# Substitutions in a nanobody against a DUF86 domain-containing protein

Target, a DUF86 domain-containing protein from Actinomycetota: MTRDDQQRLLDILECVNDLAQISKLTLNDFLSNKIAQRAAERLLEIIGEAANSLGEEFKARHGGVEWRQLIALRHLLAHHYHRVDPQQIWIVITAQIPELVYSLGSDVR

Starting nanobody, numbered sequentially along the chain: QLQLVESGGGLVQAGGSMRLSCAASRNVFLFSPGWHRQAPGKQRELVAKIFFEGTDVADSVKGRFTISRDNTKNTVYLQMNSLKVEDTAVYYCAARGFIMPPTYWGQGTQVTVSS

Predicted starting complex, target first:
């Protein structure tokens, strides 16, 4: 794992920690909290941006991750955020992101 | 928590067309829906898959099969044209989590192409 990959991974994990705080809400609280929704969207956008900068060798070692889709979050949330249902953002941050971290565990310890 | 139900399979003559449908129990916008198939004695293989920005189609069916979705009906389609005998298989609807597994599977629908 390169130094650049290590730094992007740290950037991702920092966002994941912030998303974990948002995940402490209930779904109903999240759906009524526009600030939390926008924070979650921005954190996911940053994760996608960091994932886009990861090396191809790193991504190949973690083939269980849908890298094309994770990277696409950046574009989706920057340009199409109005089309994204907050309930689906909730599923991503509460179910998908924790599984991403678990999948990366061999490199994050 | 995602249920998928295929329909539209059956018997079709070689050179013909058929459209498979997959009804999802909820919106699949932030999923990676797709179609797989398994011929007798062969491994299940990807046929087509939808990403947020585009689709992938297996080389063996490229130009003949098209995947699409209708988010208002929670339905994923596989349009199969110029069917060949080797397309005979059980076709499965699938939806992977947007970023990570699990993959949810339908029960499968039989497609039989006769010469």
């Amino acid at each position: 794992m390169t130094r650049d990959d290590q730094q992007r991974l740290l950037d991702i994990l920092e966002c994941v920690n912030d998303l974990a705080q948002i995940s402490k809400l209930t779904l109903n609280d999240f759906l009524s909290n526009k600030i939390a929704q926008r924070a979650a969207e921005r954190l996911l956008e940053i994760i996608g941006e960091a994932a886009n900068s990861l090396g191809e060798e790193f991504k190949a070692r973690h083939g269980g991750v849908e890298w094309r889709q994770l990277i696409a979050l950046r574009h989706l949330l920057a340009h199409h955020y109005h089309r994204v249902d907050p309930q689906q953002i909730w599923i991503v941050i509460t179910a998908q992101i924790p599984e991403l971290v678990y999948s990366l565990g061999s490199d994050v310890r | 928590q995602l249920q998928l139900v295929e329909s539209g399979g059956g018997l079709v003559q070689a050179g013909g067309s058929m459209r498979l449908s997959c009804a999802a129990s909820r919106n699949v916008f932030l999923f990676s829906p797709g179609w797989h198939r398994q011929a007798p004695g062969k491994q299940r293989e990807l046929v087509a898959k939808i990403f947020f920005e585009g689709t992938d189609v297996a080389d063996s069916v490229k130009g003949r099969f098209t995947i699409s979705r209708d988010n208002t009906k929670n339905t994923v389609y596989l349009q199969m044209n110029s069917l060949k005998v080797e397309d005979t298989a059980v076709y499965y609807c699938a939806a992977r989590g947007f970023i990570m597994p699990p993959t949810y599977w339908g029960q499968g629908t039989q497609v039989t192409v006769s010469s």

All structures and outcomes here are computed predictions, not laboratory measurements.

## 1. L30Y and R96N

Binder L30 rests against target L76, V84 and Q88, while binder R96 forms a salt bridge with target E66 and a hydrogen bond to the G64 backbone. How do L30Y and R96N affect binding?

Favourably: predicted binding improves, and this mutant becomes the working design. The pose shifts, with Y30 meeting target Q88 and V92, and N96 hydrogen-bonding to target E66. The new seating may fit better, but neither substitution can be credited alone.

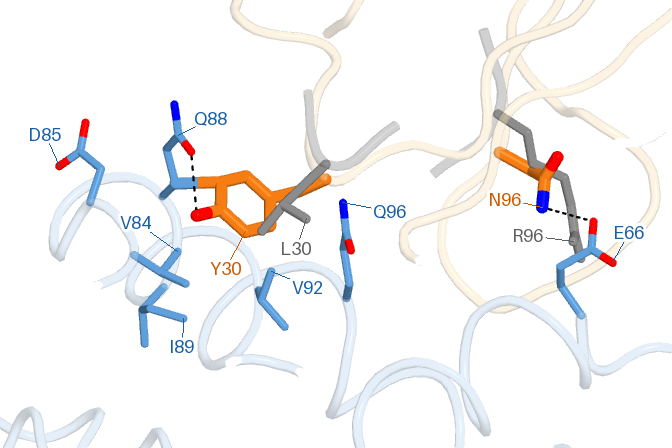
L30Y and R96N near target E66, Q88 and V92, with old side chains gray, new ones orange and target residues blue. These views use one predicted model apiece and draw its polar contacts as dashes; the text follows the consensus of the predictions, so the two can differ.

## 2. Y30F and M100R

Binder Y30 touches target Q88 and V92, and binder M100 lies against target G64 and E66. Can Y30F and M100R be made without losing binding?

Yes, binding is expected to improve, and both are carried forward. F30 settles among target L73, L76, V84, Q88, I89 and V92, while R100 adds a salt bridge to target E66. Losing the hydroxyl probably suits this largely nonpolar patch, and the charge pairing may also help.

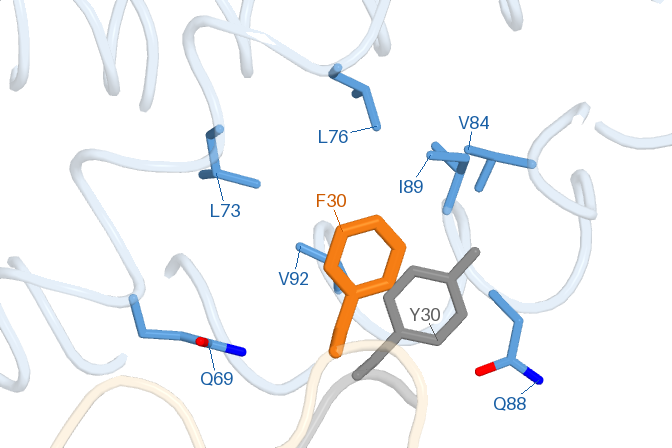
Y30F beside target L73, L76, V84, I89 and V92.

## 3. R26Y

Binder R26, in CDR1, leans on target I91. Does R26Y sacrifice binding strength?

No, predicted strength is about the same, and the working design keeps R26. Tyrosine also touches target I91, suggesting that a ring serves this contact about as well as arginine's long chain.

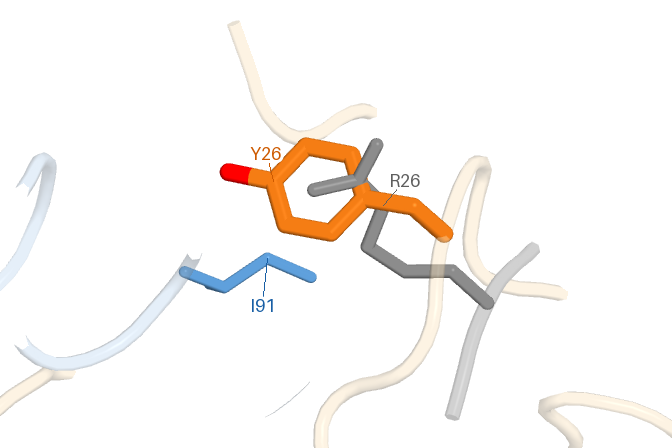
R26Y next to target I91.

## 4. F29M and F51L

Binder F29 touches target V84, and binder F51, in CDR2, covers target E66, R68 and Q69. Do F29M and F51L compromise binding?

No, modelled binding is essentially unchanged, and neither is adopted. M29 moves to target L76, while L51 keeps only target Q69. Other hydrophobic side chains seem tolerable here, although opposing effects could be cancelling.

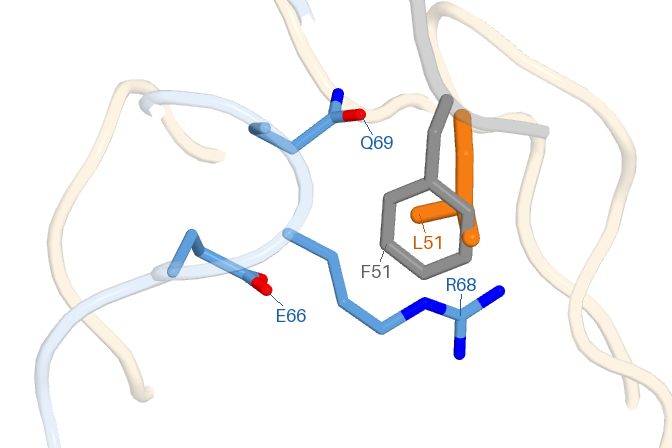
F51L with target E66, R68 and Q69.

## 5. F30L and R100S

Binder F30 fills the patch around target L73, L76 and V84, and binder R100 pairs with target E66. Do F30L and R100S make the nanobody bind better?

No, it is predicted to bind worse, so the working design stands. L30 retains target Q88, I89 and V92 but loses L73, L76 and V84, and S100 cannot form the salt bridge. Either loss could account for the decline.

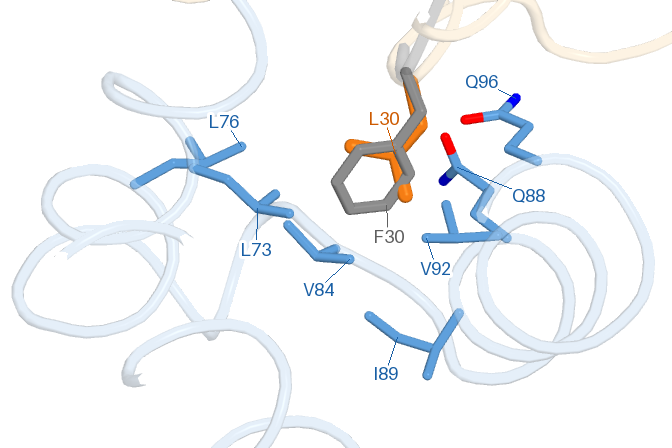
F30L among target L73, L76, V84, Q88 and V92.

## 6. E53G and I99L

Binder E53 touches target A72 and hydrogen-bonds to H75 and H79, while binder I99 contacts target V65 and E99. What is the effect of E53G with I99L?

It is unfavourable: computed binding suffers, and the pair is dropped. L99 keeps the same partners, whereas G53 has no lasting contact with the target. The missing glutamate is the likelier cause, though this mutant does not isolate it.

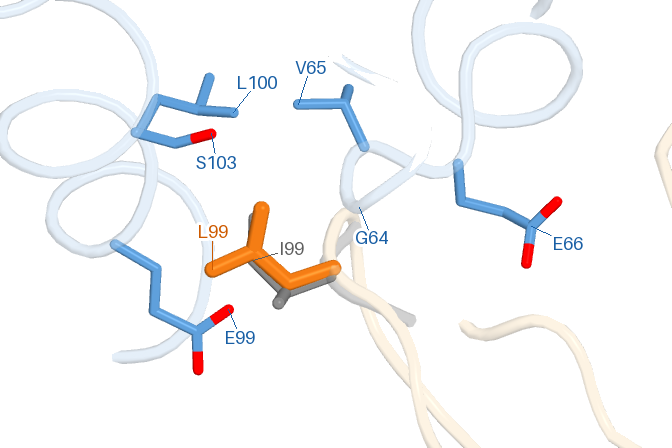
I99L near target V65, E99 and L100.

## 7. N96V and R100K

Binder N96 and R100 both engage target E66, by a hydrogen bond and a salt bridge respectively. Is it safe to introduce N96V and R100K?

No, predicted binding drops sharply, and neither is kept. K100 preserves the salt bridge but packs less extensively, and V96 touches target E66 without hydrogen-bonding to it. A nonpolar group against a carboxylate is plausibly costly, and lysine may also be an imperfect stand-in for arginine.

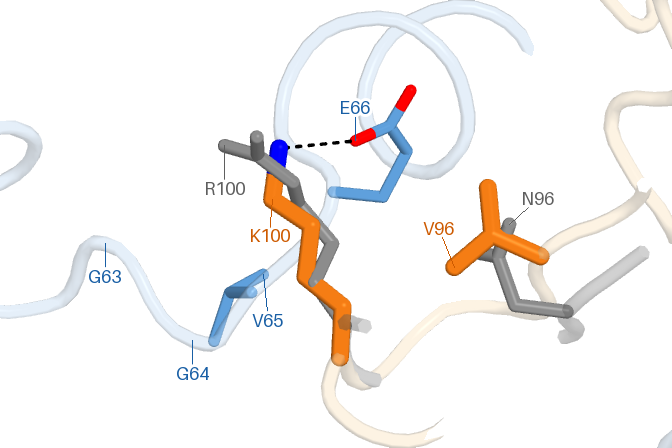
N96V and R100K beside target G63, G64, V65 and E66.

## 8. F98L

Binder F98, in CDR3, sits in a pocket formed by target Q69, L70, L73, V92, Q96 and I97. Does F98L give up binding strength?

Yes, modelled strength falls, so F98 stays. Leucine keeps the backbone hydrogen bond with target E66 but no longer reaches L73, V92 or I97. It appears too small to fill the pocket.

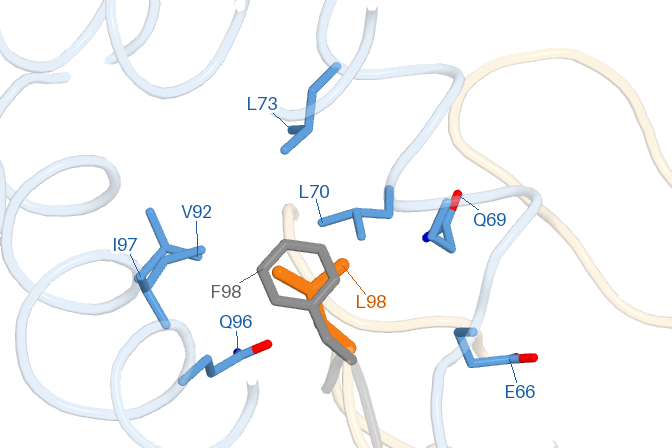
F98L with target L70, L73, V92 and I97.

## 9. F51D

The ring of binder F51 lies across target E66, R68 and Q69. Is binding compromised by F51D?

Yes, severely in the prediction, and the mutant is set aside. D51 gains a salt bridge with target R68 but loses contact with E66 and Q69, and binder F52 loses its backbone hydrogen bond to target Q69. The charge pair probably cannot repay the lost packing, and the target's acidic E66 may repel aspartate.

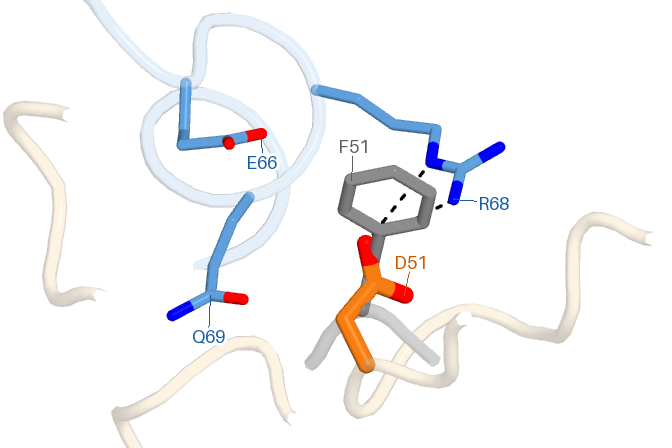
F51D beside target E66, R68 and Q69.

## 10. F51H and F98S

Binder F51 covers target E66, R68 and Q69, while binder F98 occupies the pocket around target L70. Does binding go up with F51H and F98S?

No, predicted binding is far worse, and both phenylalanines remain. The mutant cannot be placed reliably on the target, so there are no contacts to interpret. Making two hydrophobic anchors more polar at once is a plausible cause.

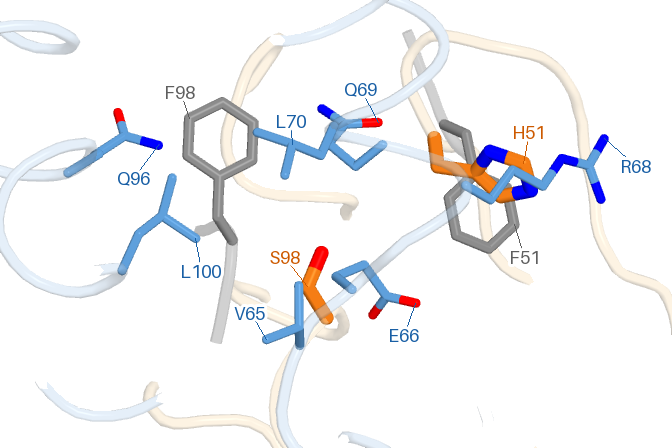
F51H and F98S laid onto the working design's pose, near target E66, R68, Q69 and L70.

## 11. F98I

Binder F98 reaches past target Q69 and L70 to L73, V92 and I97. What does F98I do to binding?

Computed binding suffers greatly, and the working design is unchanged. I98 makes backbone hydrogen bonds but packs only against target L70. Isoleucine branches close to the backbone, which may make it an even poorer fit than leucine.

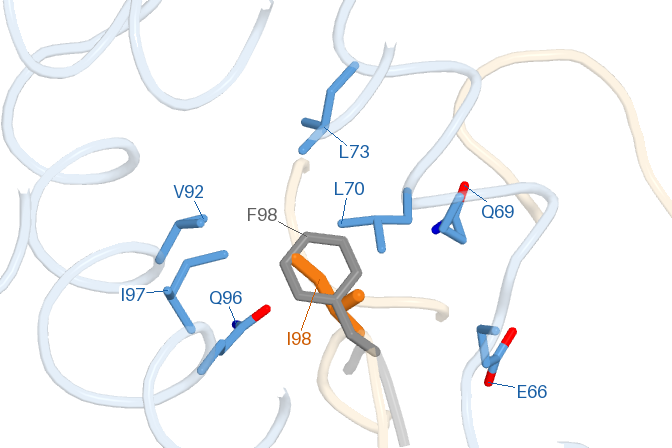
F98I among target Q69, L70, L73, V92 and I97.

## 12. S32T and F98Y

Binder S32 only grazes target Q69, while binder F98 contacts the pocket lined by target L70, L73, V92 and I97. Can S32T and F98Y go in without a loss of binding?

No, binding is expected to fall steeply, and both are discarded. T32 hydrogen-bonds to target Q69, but Y98 loses target L73, V92 and I97. The nonpolar pocket probably accommodates a hydroxyl poorly, though T32 may share the blame.

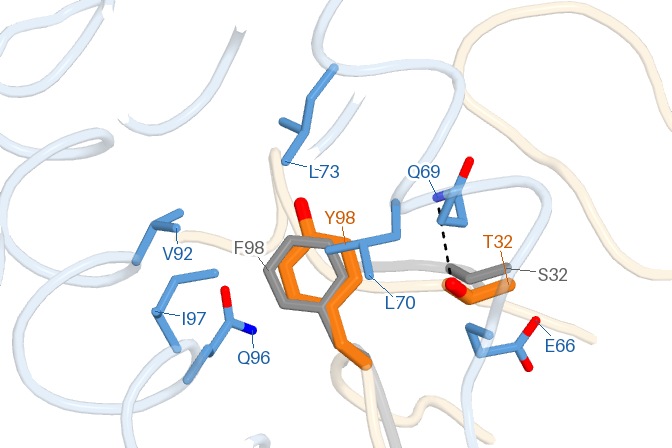
S32T and F98Y near target E66, Q69, L70 and L73.

## 13. F29L and R100S

Binder F29 rests on target V84, and binder R100 runs along target G64 and V65 to pair with E66. Do F29L and R100S cost binding strength?

Yes, predicted strength declines, and this mutant is not kept. L29 meets target L76 and makes a backbone hydrogen bond to Q69, while S100 retains only its backbone bond with target G64. Both mutants carrying R100S fare worse, which casts suspicion on the lost arginine contacts.

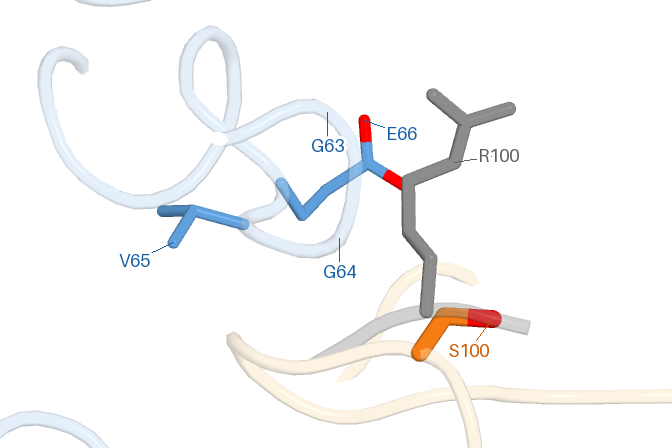
R100S alongside target G64, V65 and E66.

## 14. F51D and T55Q

Binder F51 contacts target E66, R68 and Q69, and the backbone of binder T55 hydrogen-bonds to target R68. Does combining F51D with T55Q compromise binding?

Yes, modelled binding is much weaker, and neither is adopted. D51 again pairs with target R68 while losing E66 and Q69, and Q55 hardly reaches target R68. F51D is very damaging alone, so it probably explains much of this result.

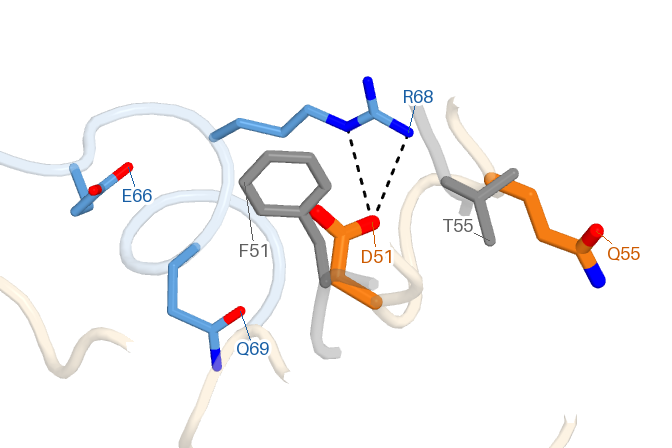
F51D and T55Q with target E66, R68 and Q69.

## 15. F29L

Binder F29 lies against target V84. Does F29L on its own make the nanobody bind better?

Yes, predicted binding goes up, and L29 enters the working design. It contacts target L76 and R83 and hydrogen-bonds through its backbone to Q69, while binder F52 gains target H80. The smaller side chain may let the loops settle more favourably. Mutant 13 differs from this one only by R100S, which identifies that substitution as its liability.

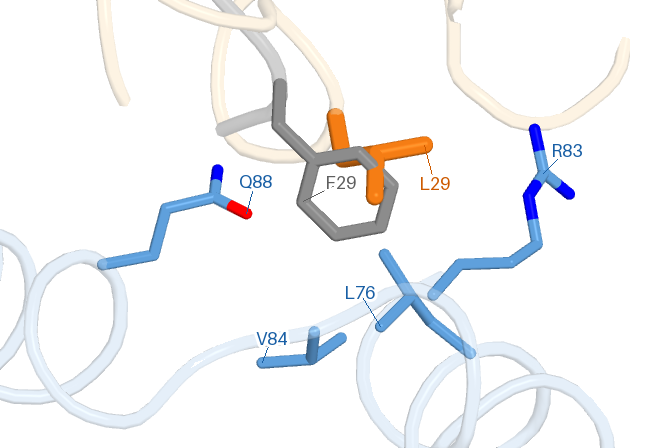
F29L near target L76, R83 and V84.

## 16. F52H

Binder F52 sits against target A72, L76 and H80, with a backbone hydrogen bond to Q69. How does binding respond to F52H?

Unfavourably: computed binding weakens, so F52 is retained. H52 touches target A72, H75 and L76 but loses H80 and the bond to Q69. The smaller, more polar ring probably suits this partly hydrophobic helix face less well.

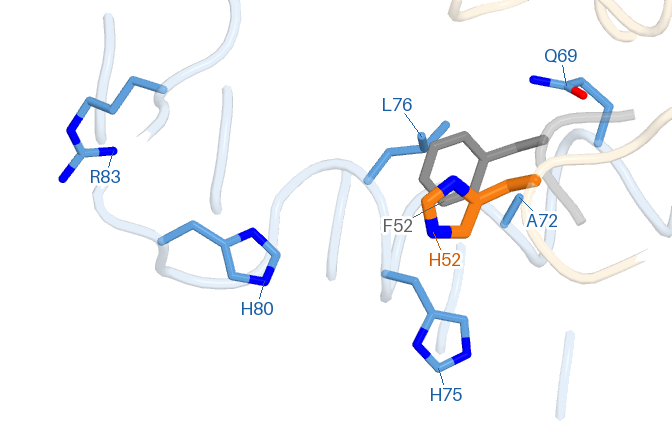
F52H beside target A72, H75, L76 and H80.

## 17. F51T and N96T

Binder F51 now contacts target E66 and R68, and binder N96 hydrogen-bonds to target E66. Can F51T and N96T be used without concern for binding?

No, a large drop is predicted, and both are rejected. T51 only brushes target R68, and T96 touches target E66 without the hydrogen bond. Lost bulk at binder position 51 and lost polar pairing at 96 may both contribute.

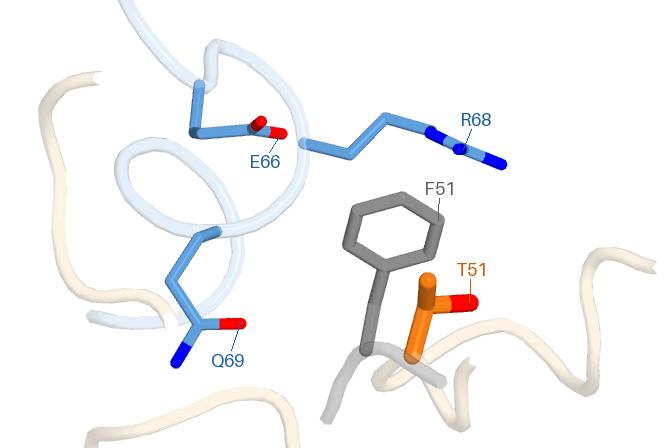
F51T with target E66, R68 and Q69.

## What the target wants from a binder

The best design overall is mutant 15, which differs from the start by F29L, L30F, R96N and M100R. It is predicted to bind far better than the starting nanobody, and its interface is modelled with confidence.

Final sequence: QLQLVESGGGLVQAGGSMRLSCAASRNVLFFSPGWHRQAPGKQRELVAKIFFEGTDVADSVKGRFTISRDNTKNTVYLQMNSLKVEDTAVYYCAANGFIRPPTYWGQGTQVTVSS

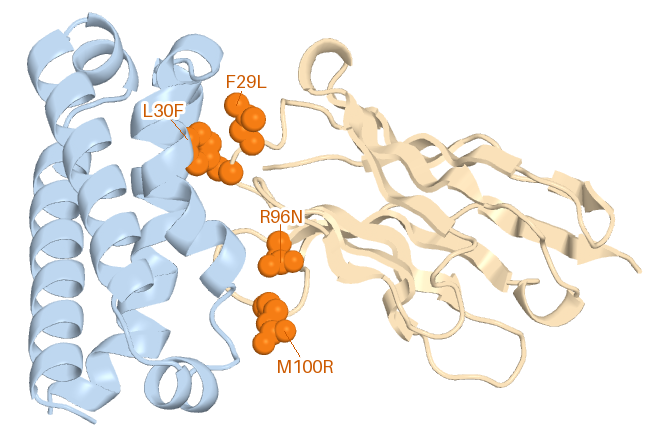
The final complex, with the target pale blue, the binder pale orange and side chains that differ from the start as orange spheres.

The predictions favour well-fitted hydrophobic side chains against the target's helices. The clearest case is binder F98, in the pocket lined by target L70, L73, V92 and I97. Binder F30 covers the adjoining patch, although position 30 is only ever changed alongside another. Near target L76, leucine is preferred to phenylalanine at binder position 29, and phenylalanine to histidine at 52. Binder position 51 appears to need nonpolar bulk, from phenylalanine or perhaps leucine, whereas 26 accepts arginine or tyrosine.

They also favour polar partners around target E66, supplied by binder K49, N96 and R100. Binder E53 hydrogen-bonds to target H75 and binder D56 pairs with target R68, though the roles of K49 and D56 rest on modelled contacts alone.

The substitutions most clearly disfavoured in the binder are leucine or isoleucine at 98, aspartate at 51, histidine at 52 and serine at 100. Paired substitutions also argue, less firmly, against tyrosine or serine at 98, histidine or threonine at 51, valine or threonine at 96, and glycine at 53.